# Fitting a helical minibinder to a DUF2141 protein

The surface that this minibinder covers on its target, a DUF2141 domain-containing protein from Gallionellaceae, is made mostly of loops, with a short helical stretch and a little strand. It is rich in leucines, interspersed with charged side chains and exposed backbone groups. The 75-residue binder lays its first helix across this surface, while its second and third helices touch the margins.

Target sequence: MASILILLSQNCFADDSSGNLTIQVRGLLHERGQVIANLFREGDDVMQIEKAYLRTQGNISGNQTRLVFQNLKYGKYAVSVFHDGNGNGNLDHNLLSLPAEPLGFSNGFQLGLFSGLPSFEKLQFVFGPGADTIEITVK

Starting binder: QNKKIKKMAKQQNKRMWIAMGFQILEDYKEYMENKGKELTEEELEEIKKSFIEAAESADSVEEFLKMVREILKKQ

Each candidate mutates the best design so far and is compared with it; all mutations are in the binder. The structures and changes in binding described here are computational predictions rather than experimental observations.

## Along the first helix

The first candidate is Q11→M + Q12→L + D27→M. Binder Q11 rests against target N90 and L91, Q12 grazes target I36 and I49, and D27 lies on target G112 and L113, hydrogen-bonding to the L113 backbone. The result is a large predicted loss. The binder can no longer be placed reliably, so there are no new contacts to interpret. Methionine cannot reproduce the aspartate's hydrogen bond, which may contribute, but any of the three mutations could be responsible.

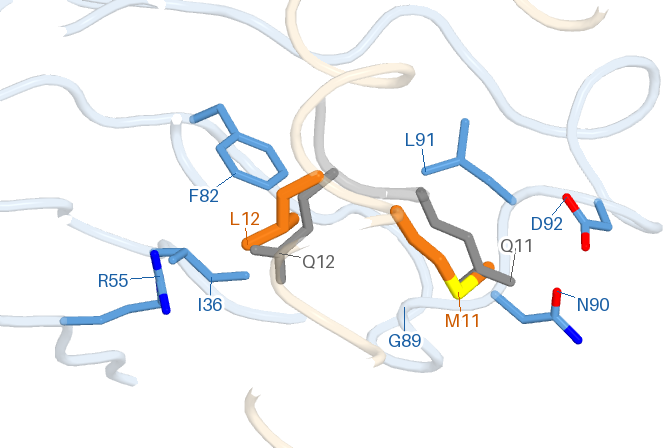
Q11→M + Q12→L near target I36, N90 and L91, with old side chains in gray, new ones in orange and target residues in blue. The close-ups each come from a single predicted structure, whose polar contacts are dashed; the text follows the consensus of the predictions, so the two can differ.

Next comes Q11→M + R15→I + D27→E. The newly tested residue, R15, forms salt bridges with target D84 and E101, hydrogen-bonds to N86, and touches F82 and G89. This candidate ranks lower. M11 meets target G89, I15 meets target L91, and E27 keeps the aspartate's contacts, while binder M20, Q23 and Y31 each lose an interaction. Removing the arginine's polar network is a plausible cause, though it is not tested alone.

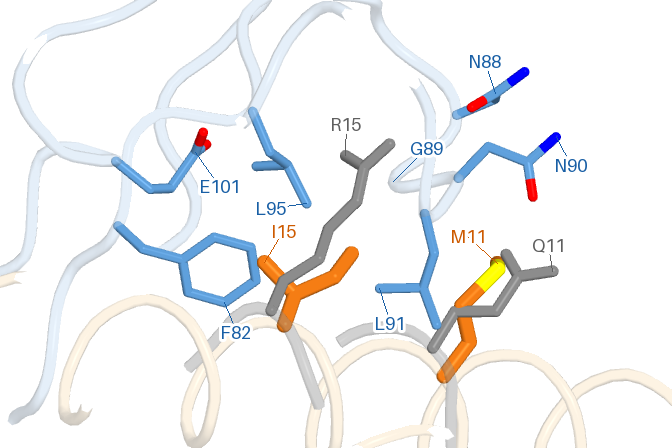
R15→I + Q11→M beside target F82, G89, L91 and E101.

F22→L shrinks an aromatic side chain that leans on target A100. Predicted affinity is essentially unchanged. The leucine finds no lasting partner, suggesting that the contact with this small alanine is worth little.

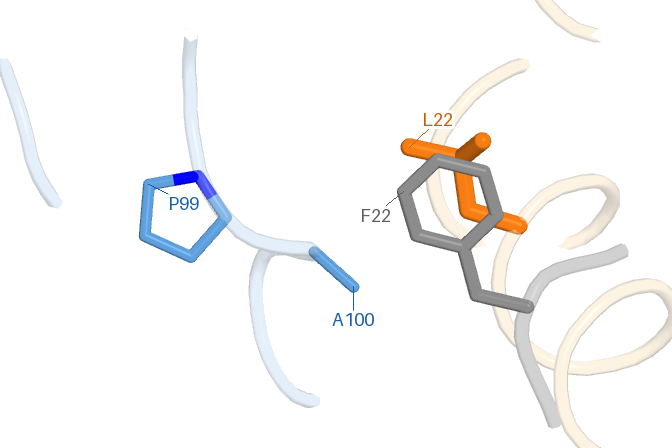
F22→L next to target P99 and A100.

## The second helix and neighboring contacts

E56→D shortens an acidic residue of the second helix that only brushes target L95. The candidate ranks about level with the starting design. The aspartate brushes target L91 instead, and both acids are probably too peripheral to matter.

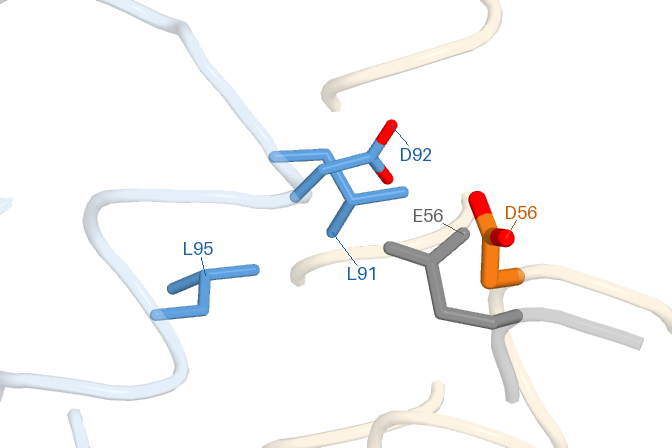
E56→D near target L91, D92 and L95.

N13→W + Y31→M + I52→Y alters two helices at once. N13 touches target I49 and hydrogen-bonds to E50, Y31 covers target L113 and F114, and I52 sits against target L95 and L96. There is no clear predicted change. In a shifted pose, W13 lies on target E50, M31 retains target L113, and Y52 reaches target S97 and L98, bonding to the S97 backbone. Binder R15, M16 and M20 each give up a contact, so gains and losses may cancel.

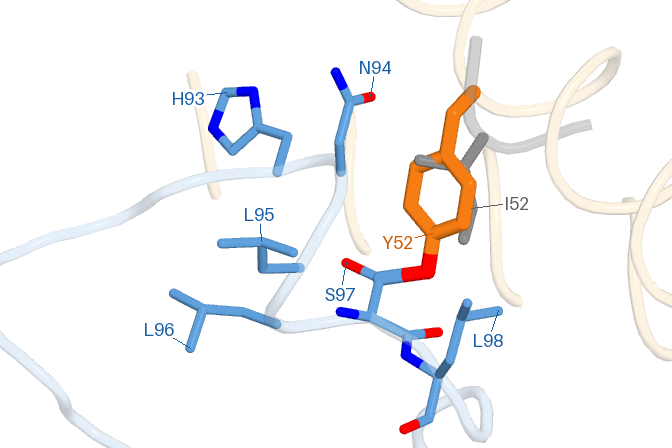
I52→Y alongside target L95, L96, S97 and L98.

E56→Y puts an aromatic ring in place of the glutamate that skims target L95. The ranking stays much the same. The tyrosine settles against target L91, as does binder R15, but contacts with target N86, A100 and L96 disappear. Extra bulk here seems to redistribute contacts without net benefit.

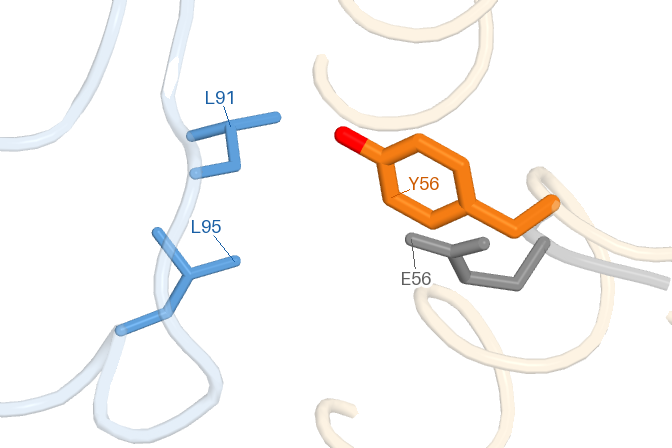
E56→Y with target L91 and L95.

## The central hydrophobic patch

In A9→S + M20→Y + F22→A, the most connected residue is M20, which nestles among target M47, L103, L111 and P118. A9 touches target E50, and F22 touches target A100. Predicted affinity holds steady. The binder shifts, Y20 meets target L103, F105 and L111, and S9 and A22 make little contact. Binder M8 picks up target I49 and R55, which may help offset what is lost.

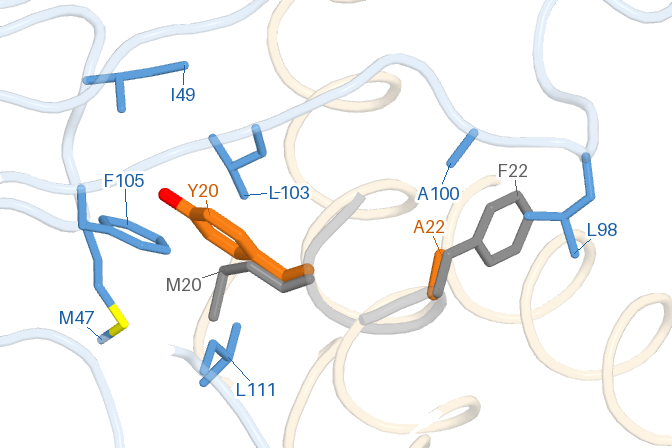
M20→Y + F22→A among target M47, A100, L103, F105 and L111.

I24→H replaces a branched hydrocarbon lying against target L111 and L113. Predicted affinity is lower. The histidine scarcely reaches target L113, and the binder moves: its I5 and M8 gain contacts, but R15 loses both salt bridges and its hydrogen bond. A flat, polar ring probably fits these two leucines less well than isoleucine does, with effects felt along the helix.

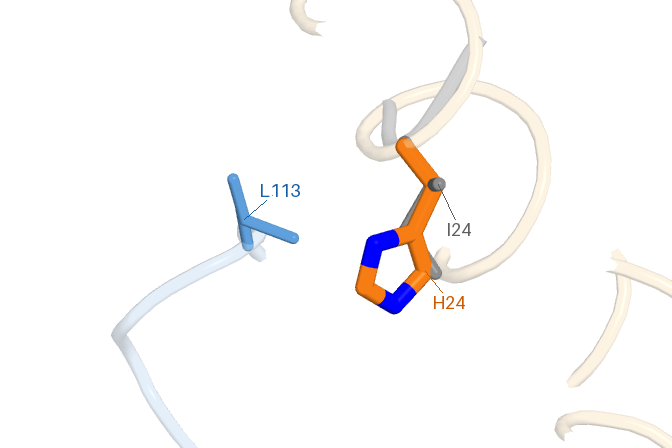
I24→H near target L113, with the old binder superimposed on the new pose.

On the third helix, V61→S makes a residue touching target M47 smaller and more polar. The candidate ranks about the same, leaving the starting sequence as the best design so far. Serine still reaches the methionine, so this contact apparently does not require valine.

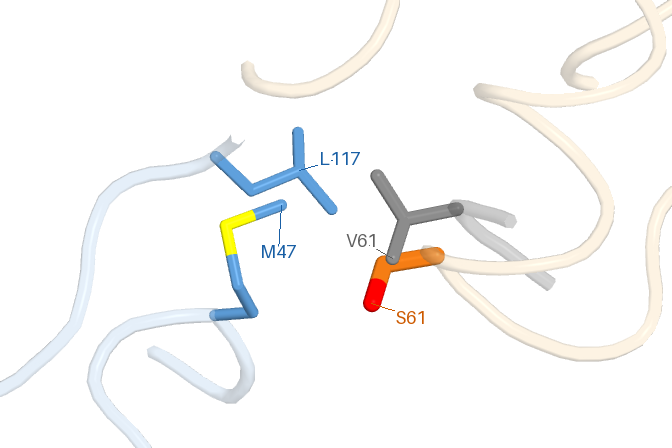
V61→S beside target M47 and L117.

Q23→I exchanges an amide that hydrogen-bonds to the target backbone at L103 and K139 for a nonpolar side chain. This brings a predicted gain, and the mutation is carried forward. I23 fits against target L103, L111 and K139. The likely reason is that burying hydrocarbon beside the leucines is worth more than the glutamine's hydrogen bonds, which partly just replace bonds to water.

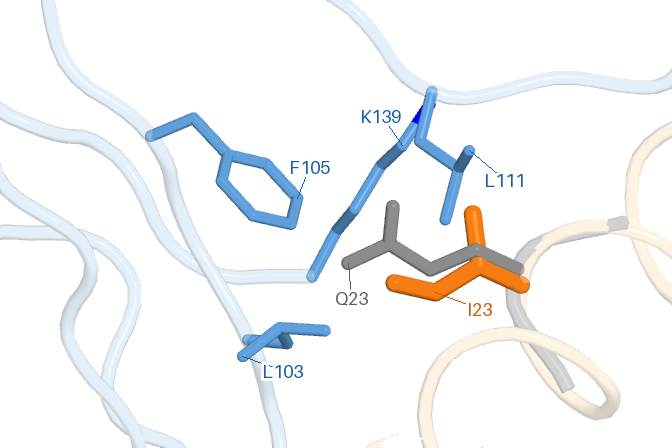
Q23→I among target L103, F105, L111 and K139.

## Exposed backbone and the polar rim

The next candidate is A9→H + A19→S + I52→R. A9 touches target E50 and A19 touches target L103, while I52 has no stable contact in the best design so far. The candidate ranks higher, and all three mutations are kept. H9 stays on target E50, S19 hydrogen-bonds to the backbone of target E101, and R52 lies along target L96 while bonding to the backbone of L95 and L98. Binder E62 also reaches target L117, although R15 loses its bridge to target D84. The new backbone bonds plausibly explain the gain, but no single mutation can be credited.

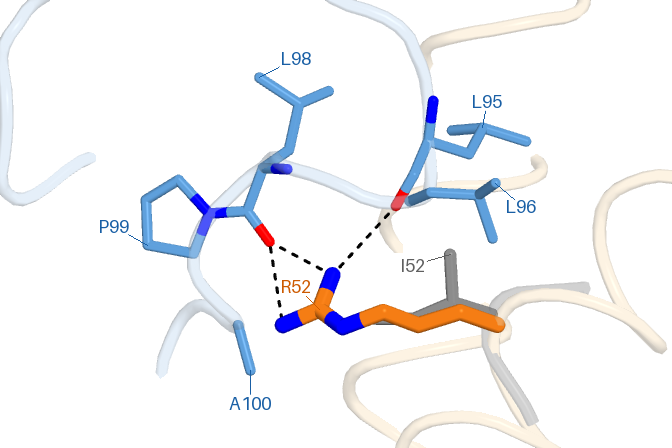
I52→R beside target L95, L96 and L98.

Q12→E places a negative charge on a residue that just grazes target I49. The predicted effect is negligible, and Q12 stays. E12 contacts target I49 more fully and pairs with target R55, and binder R15 regains its bridge to target D84. These added contacts do not explain the flat result, though exposed salt bridges often contribute little.

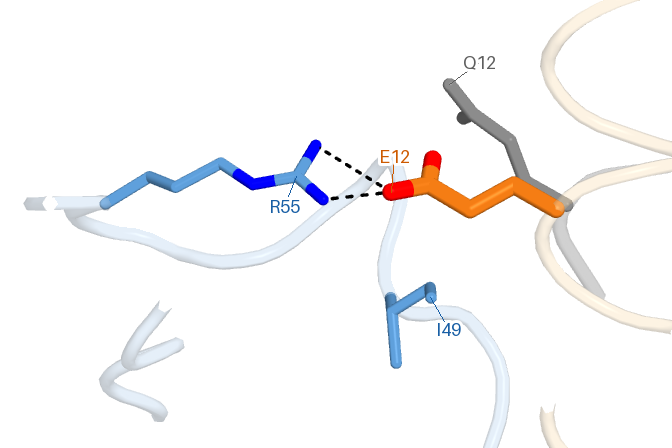
Q12→E with target I49 and R55.

## The flanking leucines and adjoining surface

R52→Q + V61→I + E62→R changes both flanks. R52 holds the target's L95 to L98 segment, V61 touches target M47 and L117, and E62 also touches L117. This candidate ranks far lower. Q52 still lies on target L96 but makes no backbone bonds, I61 keeps the valine's partners, and R62 has no persistent contact. Binder N13 also loses a bond to the backbone of target I49. Glutamine may be too short to stand in for arginine, although the charge reversal at position 62 or the added bulk at 61 could share the blame.

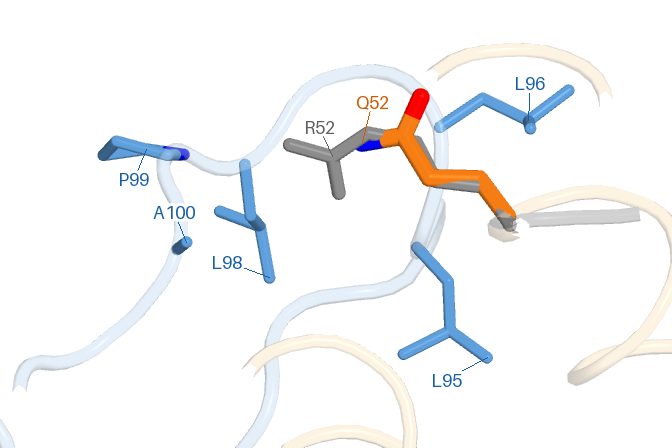
R52→Q near target L95, L96 and L98.

I18→V trims one carbon from a side chain resting on target L95. Predicted affinity hardly moves, and I18 is retained. The valine falls out of steady contact, but binder R15 now touches that leucine and perhaps compensates.

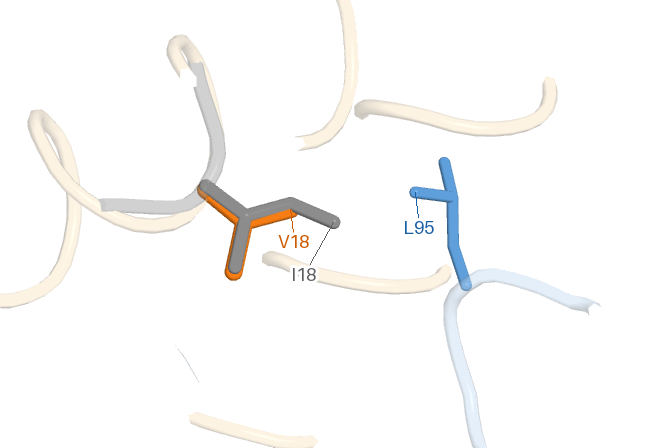
I18→V next to target L95.

L65→H introduces a polar ring where the third helix meets target L117. Predicted affinity is higher, making this the best design so far. H65 keeps the same partner, and the differences lie elsewhere. Binder R69 gains a hydrogen bond to the backbone of target L113, R52 moves one backbone bond from target L95 to L96, and E62 leaves target L117. The benefit may therefore be indirect, arising from how the flanking helices sit.

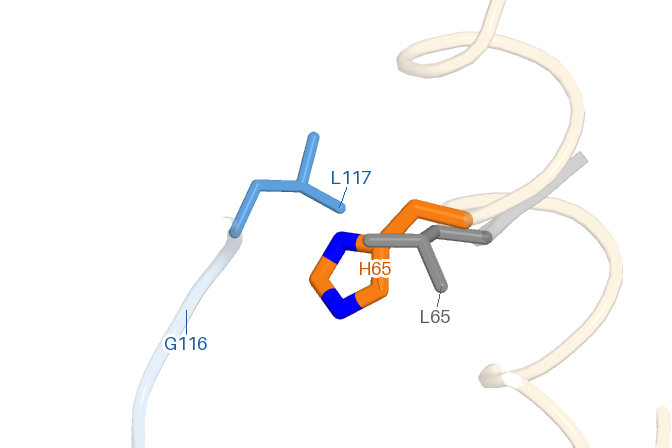
L65→H beside target G116 and L117.

H9→E + Q11→M + M16→F returns to the first helix. H9 touches target E50, Q11 skims target H93, N94 and L95, and M16 sits among target M47, I49 and L103. The candidate ranks roughly level and is not adopted. M11 gains a firmer contact with target L95, and F16 adds target F105 to the methionine's partners, but E9 lies close to the similarly charged target E50. Repulsion may cancel the extra packing.

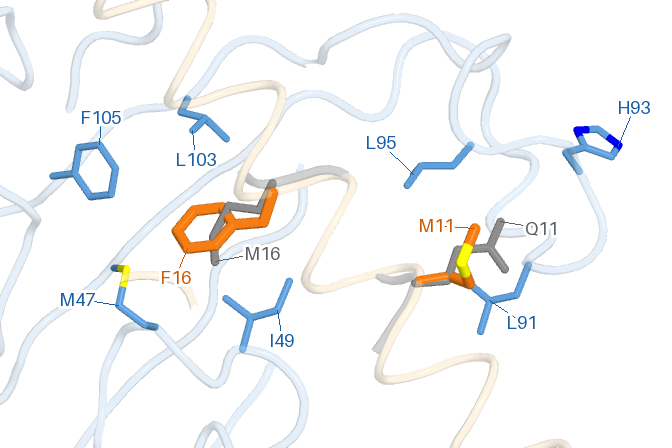
M16→F + Q11→M among target M47, I49, L95, L103 and F105.

## The whole interface

The best design overall carries A9→H + A19→S + Q23→I + I52→R + L65→H. It ranks far higher than the start, and its interface is predicted with confidence.

Final binder: QNKKIKKMHKQQNKRMWISMGFIILEDYKEYMENKGKELTEEELEEIKKSFREAAESADSVEEFHKMVREILKKQ

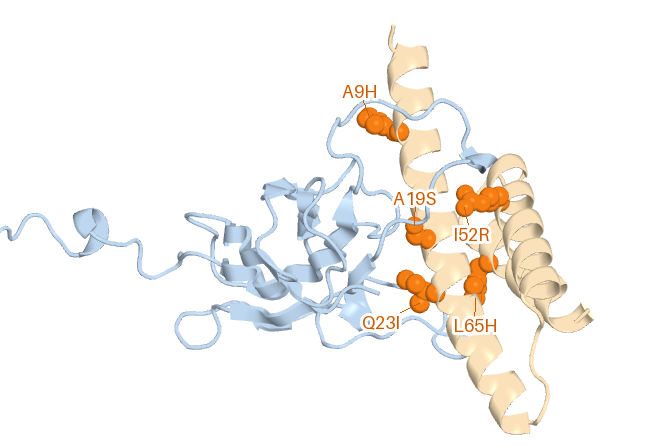
The final complex, with the target in pale blue, the binder in pale orange and the mutated side chains as orange spheres.

The predictions favor a nonpolar core on the first helix, with M16, M20, I23 and I24 covering target M47, I49, L103, L111 and L113. The clearest evidence is for isoleucine, preferred over glutamine at binder position 23 and over histidine at 24. Aromatic residues at 16 and 20 are tolerated in the combinations tried. Binder Y28 and Y31 extend the covered surface over target L113, and Y31 also reaches F114.

Around this core, the predictions favor polar side chains that reach the target backbone: binder N13, S19, D27, R52 and R69, though none is tested alone. Histidine is preferred to leucine at binder position 65, while 18, 22, 56 and 61 accept the single substitutions tried with little effect.

The changes to avoid are histidine at 24 and, less certainly, removal of the backbone bonds made by D27 or R52, each of which accompanies a large predicted loss. Extra salt bridges bring no evident advantage, and even binder R15 ends up against target L95 and L98 without its original acidic partners. What the predictions reward on this target is hydrophobic packing on its leucines, bordered by hydrogen bonds to its backbone.